Mutating a nanobody against an archaeal phospholipid-binding protein

The target was a phospholipid-binding protein from Euryarchaeota.

Target sequence: MDTLTITLDFLIFPPTSTCDGGNHSPRIRIAGLRAASVAVMAVNPFQPSCCSFCPWLIWNLPPVHEIPAGIPSEGVVSHPVAAVQGRNDQGTIGYMGPCPPQGSTHRYTFKVYGLDTLLDLPPGSTKDGLIAAMRGHVLQYGDTMAMYSR

Starting nanobody, numbered sequentially rather than by an antibody scheme: DVQLVESGGGLVQPGGSLRLSCAASGFTFSDYAMGWFRQAPGKEREFIGAIMKNIGLAYYAVSEKGRFTISRDNSKNTLYLQMNSLRPEDTAVYYCAALKSLKLYRLPERYDYWGQGTLVTVSS

Modelled complex:
């Protein structure tokens, strides 16, 4: 399994990508990609028994070196890039930015997968559905993280 | 028998537009992803884009940069390619193709069925 280099524009979330702004998904740069499609799972590991809270599920991205910021909160996305999004652990479609309680900190890890195929997984599928659909198809992996305090 | 028949090719001036069609028969069209490829003289067959069977989401080669749009009409068993802002470099034979497995969908050798092609010439 080859390693991807994943880069965000920040180490600390800007308010625009959090509940204190517009909950806009961040730009994600991907280096070393040699796959047929890309999937991203964002995770917040404050609940170890549940494999972390998953605020973003997106897959069937084309093999791009940059995921643009501001992906619309839709199950099927045509612009700015082709993608399918799942139901996050808050029960909504798309990206949910960090919203820690006052005086606390959330850490989001963005897990990025290079896959050998497009997935036949319906929009609105959950994290367990995406994990199962990716099994046997992951060629490359990389991650990065950012933090947000309120 | 499986048939894919492209139409709509022809001569067009630079900057012009063409809409290609691909009529499918002999298989369950809605069960297949569909792709467009082209081949200029002396060059390898080039992936243009593909469209998913279930949700209609299309994927394009990076080089197309928003000039081409793929659509499908499952009720008519027809695949379309809308080409805008055409350039002389777009001159090629254009092929439609059907793909059952989504693995490596950008590779022509993965496609199960092929049309015979339609010629597009972009020239003054």
């Amino acid at each position: 399994m080859d390693t991807l280099t994943i880069t965000l524009d920040f180490l600390i979330f800007p308010p625009t990508s959090t509940c204190d702004g517009g909950n806009h998904s961040p730009r994600i740069r991907i280096a070393g990609l040699r796959a047929a499609s890309v999937a991203v799972m964002a995770v917040n590991p404050f609940q170890p028994s549940c494999c972390s809270f998953c605020p973003w599920l997106i897959w069937n991205l084309p093999p791009v070196h940059e995921i643009p910021a501001g992906i619309p909160s839709e199950g099927v996305v045509s612009h700015p890039v082709a993608a399918v999004q799942g139901r996050n652990d808050q029960g909504t479609i798309g990206y949910m930015g960090p919203c820690p309680p006052q005086g606390s900190t959330h850490r989001y890890t963005f897990k990025v997968y290079g896959l050998d195929t497009l997935l036949d997984l319906p929009p609105g599928s959950t994290k367990d559905g995406l994990i199962a659909a990716m099994r046997g198809h992951v060629l490359q992996y990389g991650d990065t993280m950012a933090m947000y305090s309120r | 028998d499986v048939q894919l028949v492209e139409s709509g090719g022809g001569l067009v001036q630079p900057g012009g537009s063409l809409r290609l069609s691909c009529a499918a028969s002999g298989f369950t069209f809605s069960d297949y992803a569909m792709g467009w490829f082209r081949q200029a003289p002396g060059k390898e067959r080039e992936f243009i884009g593909a469209i998913m069977k279930n949700i209609g989401l299309a994927y394009y080669a990076v080089s197309e940069k928003g000039r081409f749009t793929i659509s499908r009409d499952n009720s008519k068993n027809t695949l379309y390619l809308q080409m805008n802002s055409l350039r002389p470099e777009d001159t090629a034979v254009y092929y439609c193709a059907a793909l059952k497995s989504l693995k490596l969908y950008r590779l022509p050798e993965r496609y199960d069925y092929w049309g015979q092609g339609t010629l597009v010439t972009v020239s003054s």

All structures and effects on binding below are a prediction model's presumably reasonable estimates, and none was measured.

1. The M52F/N54M/L102F form of the binder was predicted to grip the target less tightly than the starting design, which served as the first template. In that design, M52 in CDR2 and L102 in CDR3 lay against target L118, the backbone of L102 hydrogen-bonded to target T117, and N54 hydrogen-bonded to target D120. The variant could not be placed reliably on the target. Two phenyl rings may have crowded L118, and methionine cannot replace asparagine as a hydrogen-bond donor, but these effects could not be separated. The mutations were discarded.

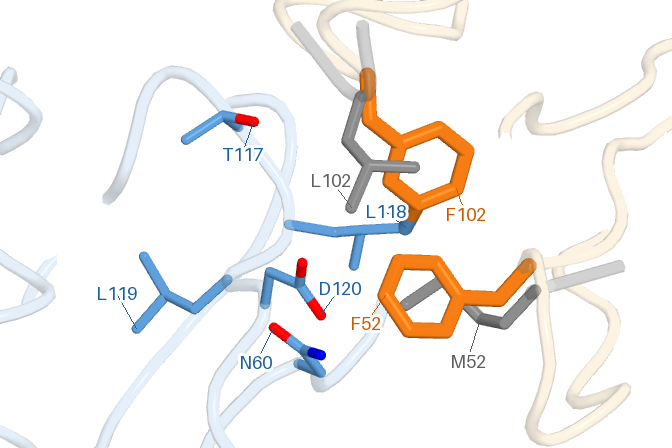
L102F and M52F near target T117, L118 and D120, with old side chains in gray, new ones in orange and target residues in blue. Only one of the repeated predictions is pictured each time, with dashes for its possible hydrogen bonds; the text counts only contacts that most of the models share.

2. Following Y105W, the target was predicted to be bound better than by the template. The tyrosine, in CDR3, had rested against target A36 and L118. Tryptophan kept the contact with L118 and formed a hydrogen bond to the backbone of A36. An indole offers both a broad nonpolar face and an NH donor, which probably suited a site with a leucine near an accessible backbone. W105 entered the template.

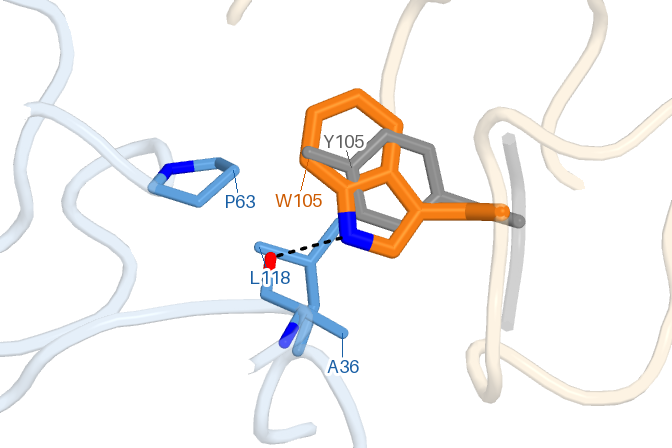
Y105W with target A36, P63 and L118.

3. When the binder underwent K53R, its complex with the target was expected to form more readily. Both lysine and arginine at this CDR2 position made a salt bridge with target D120, so the gain involved no new partner. The flat guanidinium group of arginine can meet a carboxylate with paired hydrogen bonds, and may have given the bridge better geometry. R53 was carried forward.

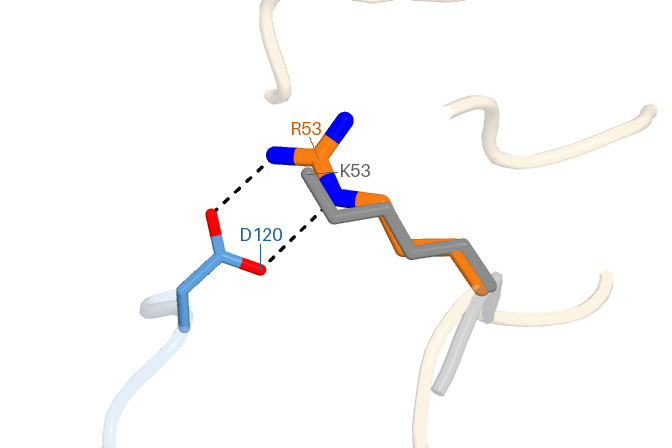
K53R with target D120.

4. When R53Q was introduced, the computed verdict for binding was severe impairment. Glutamine lost the salt bridge to target D120 and found no lasting contact in its place, while the neighbouring binder residue M52 came away from target L118. A long, polar but neutral side chain was apparently not enough, and the charge pair may also have held this part of CDR2 against the target. The template kept R53.

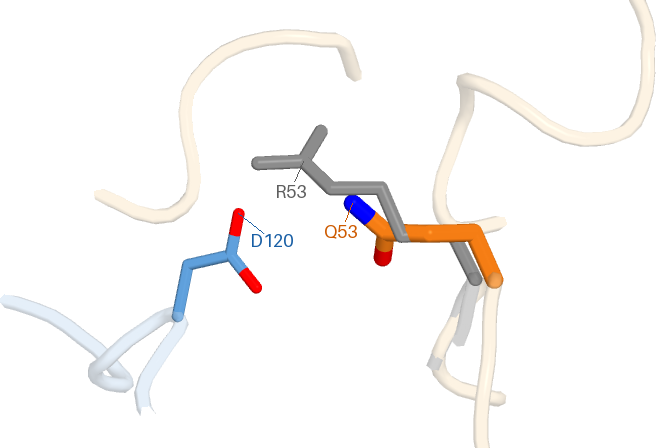
R53Q with target D120.

5. R53K/L104G/R106W made predicted binding weaker. Lysine still paired with target D120, although round 3 had favored arginine there. In CDR3, L104 had shared a backbone hydrogen bond with target D116, which glycine only grazed, perhaps because it loosened the loop. Binder position 106 exchanged contact with target P63 for contact with A36. Any of these changes could have contributed, and none was kept.

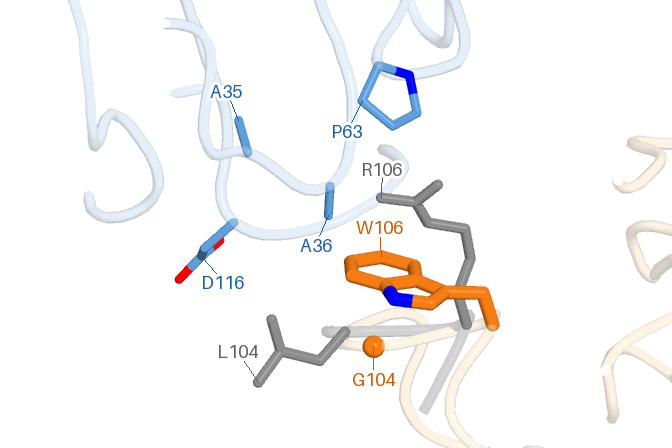
R106W and L104G with target A36, P63 and D116.

6. The A33L/N54G/K100Y form of the binder gripped the target more tightly in the model. L33, in CDR1, just reached target L118, where alanine had made no regular contact. N54 by now only brushed target D120, and glycine gave up even that. Binder position 100, in CDR3, had no stable partner on the target before or after, and binder K103 lost its backbone hydrogen bond to target T117. These contacts did not explain the gain, which might have come from loop shape. All three mutations joined the template.

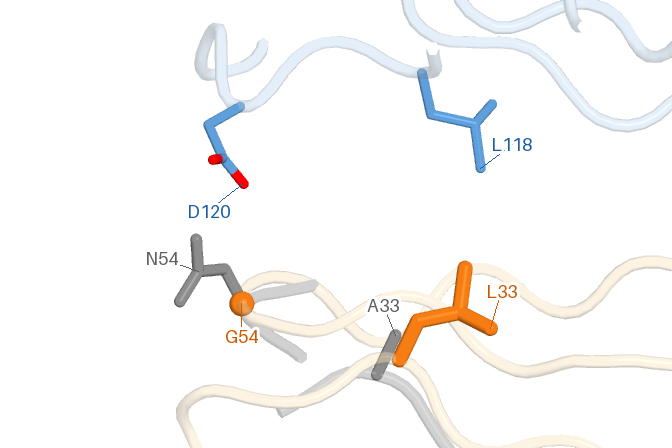
N54G and A33L with target L118 and D120.

7. Following W105Y, the target was expected to be bound about as well as by the template. Unlike the tyrosine of the starting design, this one hydrogen-bonded to the backbone of target A36. It lay against target A36 and L118 but lacked tryptophan's contact with P62. Elsewhere, binder L104 gained packing and a backbone hydrogen bond with target D116, while binder I55 and L57 lost contact with target P123 and V76, respectively. Either aromatic residue seemed adequate when it could make the bond to A36. W105 stayed.

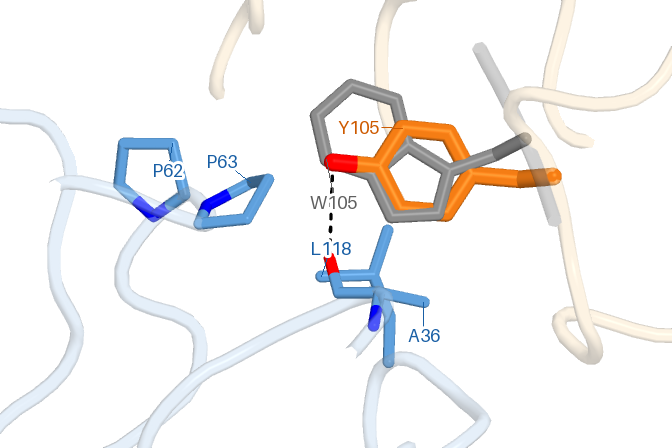
W105Y with target A36, P62, P63 and L118.

8. When the binder underwent K103T, the complex was predicted to form less readily. Threonine at this CDR3 position still sat against target D116 and T117, as lysine had, but could not form the salt bridge with D116. Because the packing partners were unchanged, the missing positive charge was the likeliest cause. K103 was retained.

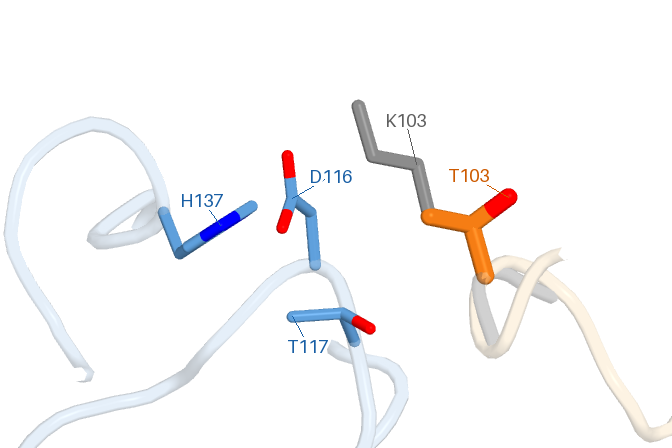
K103T with target D116, T117 and H137.

9. When L33F/R53S/Y59E was introduced, the modelled verdict was severe impairment, and no dependable bound arrangement emerged. In the template, L33 had skimmed target L118 and R53 had paired with target D120. Y59, in CDR2, had hydrogen-bonded to the backbone of target N60 while lying against N60, P62, A82 and L118. Losing the arginine had already proved costly in round 4, and glutamate probably suited the largely nonpolar surroundings of Y59 poorly, but the share of each mutation was unknown. The template was unchanged.

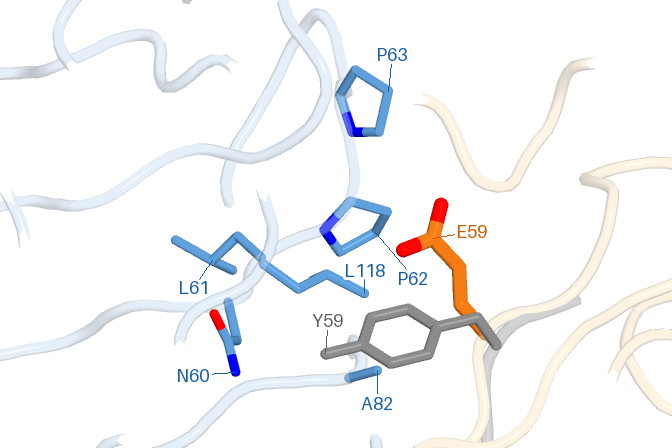
Y59E, with the variant laid onto the template's pose, near target N60, P62, A82 and L118.

10. G56D/S101D/R106L made computed binding stronger. R106 had touched target P63, whereas leucine fitted against both A36 and P63, plausibly a better match for two nonpolar residues. D56, in CDR2, made only glancing contact with target V76, and binder position 101, in CDR3, still had no consistent partner. Binder K103 regained its backbone hydrogen bond to target T117, while binder I55 left target V76 and binder L102 lost a backbone hydrogen bond to target L118. No mutation could be credited alone, and all three were carried forward.

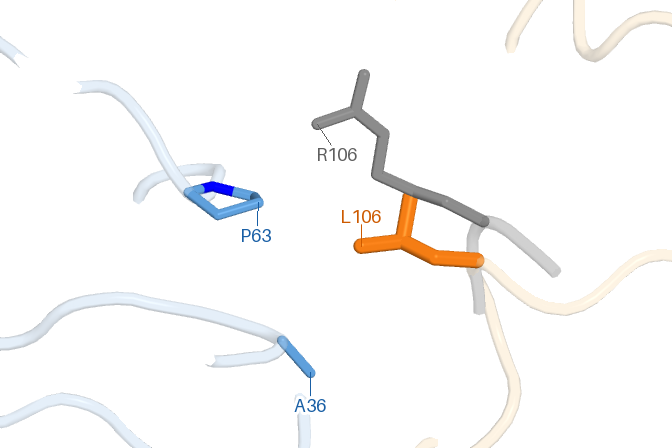
R106L with target A36 and P63.

11. The D56H form of the binder was predicted to grip the target about as tightly as the template. Histidine, like aspartate, only grazed target V76. That a small acid and a larger ring performed alike suggested that this position lay at the rim of the interface, where the side chain mattered little. D56 remained.

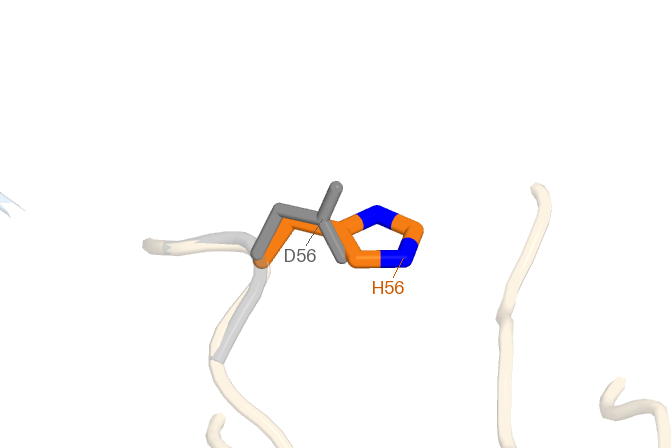
D56H, with no target residue close enough to be drawn.

12. Following W105I, the target was predicted to be bound far worse than by the template. Isoleucine still met target L118 but lost both the hydrogen bond to the A36 backbone and the contact with P62. The rest of CDR3 was also affected: L106 left target P63 and K103 lost its backbone hydrogen bond to target T117, although L102 gained one to target L118. Nonpolar character alone seemed insufficient without the reach and donor group of tryptophan or tyrosine. W105 was kept.

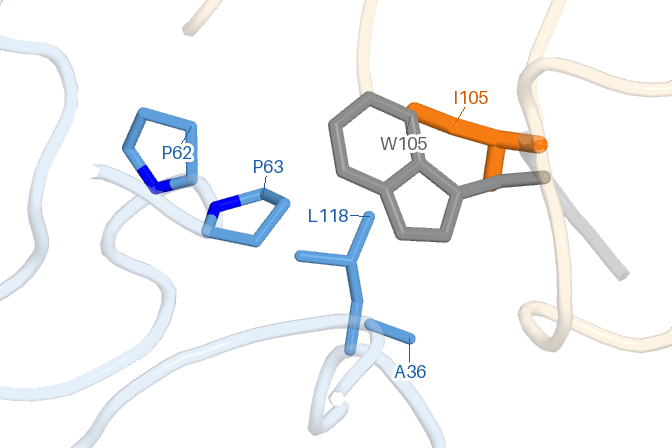
W105I with target A36, P62, P63 and L118.

13. When the binder underwent I55Y/Y59N/L106F, the complex was expected to form less readily. In CDR2, I55 had touched only target P123, whereas tyrosine also reached V76 and V84 and hydrogen-bonded to N60 and the L119 backbone. Binder N59, however, kept only target P62, losing A82, L118 and the bond to the N60 backbone. In CDR3, F106 held target A36 but lost P63, and W105 left target P62, while L102 and L104 gained backbone hydrogen bonds to target T117 and D116. The losses, perhaps chiefly those at position 59, appeared to outweigh the new contacts. The set was dropped.

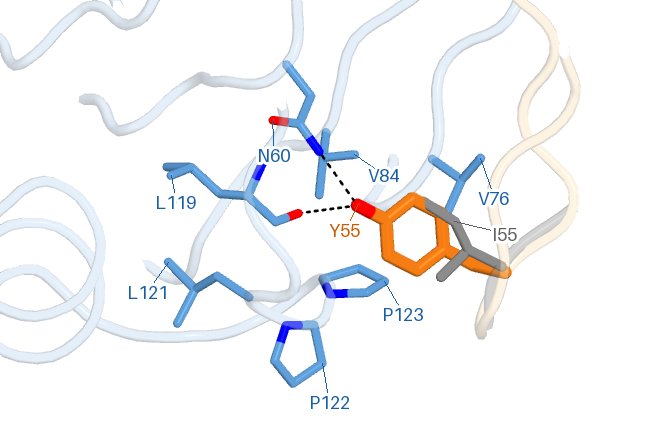
I55Y with target N60, V76, V84, L119 and P123.

14. When L57N was introduced, the predicted verdict was impairment. This CDR2 leucine had nestled against target V76, A82 and A83, whereas asparagine made only faint contact with V76, A83 and V84. The two side chains are similar in size, so the loss probably reflected a polar amide's poor match to a nonpolar patch. L57 stayed in the template.

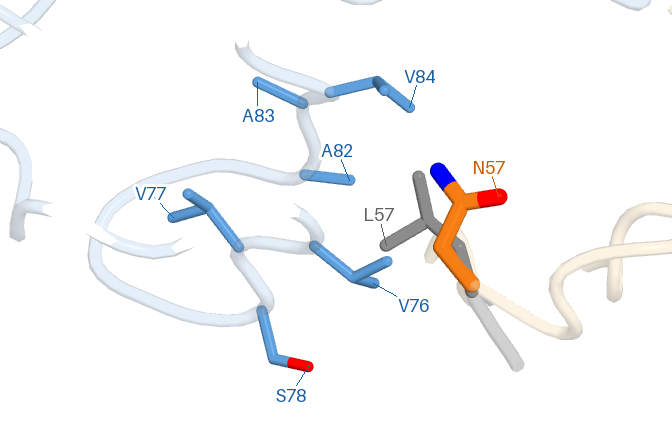
L57N with target V76, A82, A83 and V84.

15. L57K made modelled binding much weaker. Lysine kept contact with target V76 and A82, lost A83, and added hydrogen bonds to S78 and the backbone of V77. Binder I55 also left target P123, while binder W105 gained packing against target A36. The new hydrogen bonds presumably did not repay the cost of drawing a charge partly out of water beside a hydrophobic surface. The mutation was not adopted.

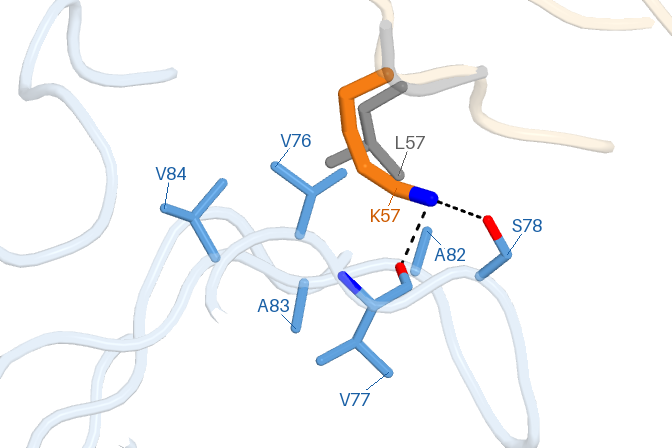
L57K with target V76, V77, S78, A82 and A83.

16. The D56L/L57Y/W105I form of the binder was predicted to grip the target far less tightly. Its placement was too uncertain for new contacts to be assigned. In the template, D56 had brushed target V76, L57 had covered target V76, A82 and A83, and W105 had engaged target A36, P62 and L118. W105I alone had been very damaging in round 12 and may have sufficed here, so little could be concluded about the other two mutations. The template stood.

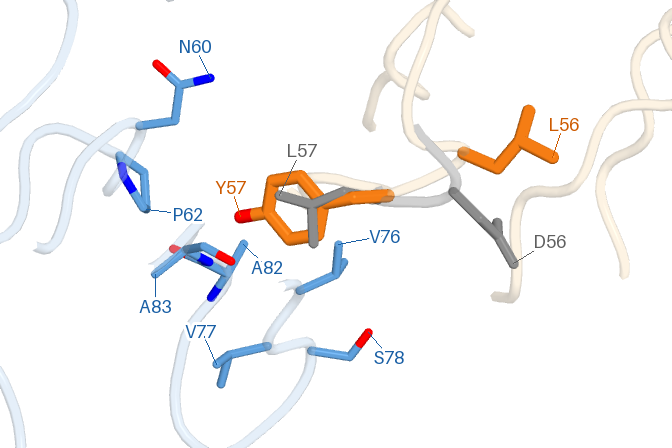
L57Y and D56L, with the variant laid onto the template's pose, near target V76, S78, A82 and A83.

The best design was the template established in round 10. It carried A33L/K53R/N54G/G56D/K100Y/S101D/Y105W/R106L, had a confidently modelled interface, and was predicted to bind far better than the starting nanobody.

Final sequence: DVQLVESGGGLVQPGGSLRLSCAASGFTFSDYLMGWFRQAPGKEREFIGAIMRGIDLAYYAVSEKGRFTISRDNSKNTLYLQMNSLRPEDTAVYYCAALYDLKLWLLPERYDYWGQGTLVTVSS

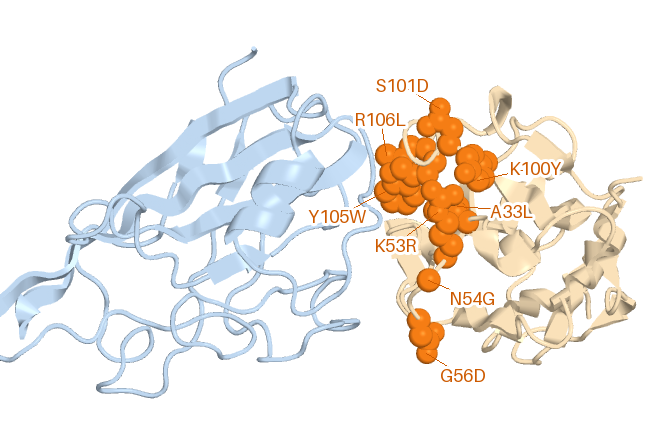
The whole final complex, with the target in pale blue, the binder in pale orange and the side chains that differ from the start as orange spheres.

Against this target, the predictions favored a binder that covered a nonpolar surface, formed mostly by loops, and paired with two aspartates beside it. Positive charges were preferred at binder position 53, where arginine served best against target D120, and at 103, where lysine met target D116. Position 105 did best with an aromatic residue able to lie on target L118 and hydrogen-bond to the A36 backbone, either tryptophan or, in the later background, tyrosine. Position 57 favored leucine against target V76, A82 and A83.

Support for the remaining positions was less direct, because they were mutated only in combinations. Binder Y59 spanned target P62, A82 and L118 while bonding to the N60 backbone, binder M52 and L102 also lay on L118, and binder I55 met target P123. Binder L106 covered target A36 and P63. Position 56, at the rim, accepted aspartate or histidine.

The predictions argued against removing either positive charge, placing a polar or charged residue at 57, or exchanging the aromatic ring at 105 for a branched aliphatic side chain. More tentatively, they disfavored replacing Y59 or putting phenylalanine at both 52 and 102. Extra hydrogen bonds did not rescue variants that gave up established nonpolar packing.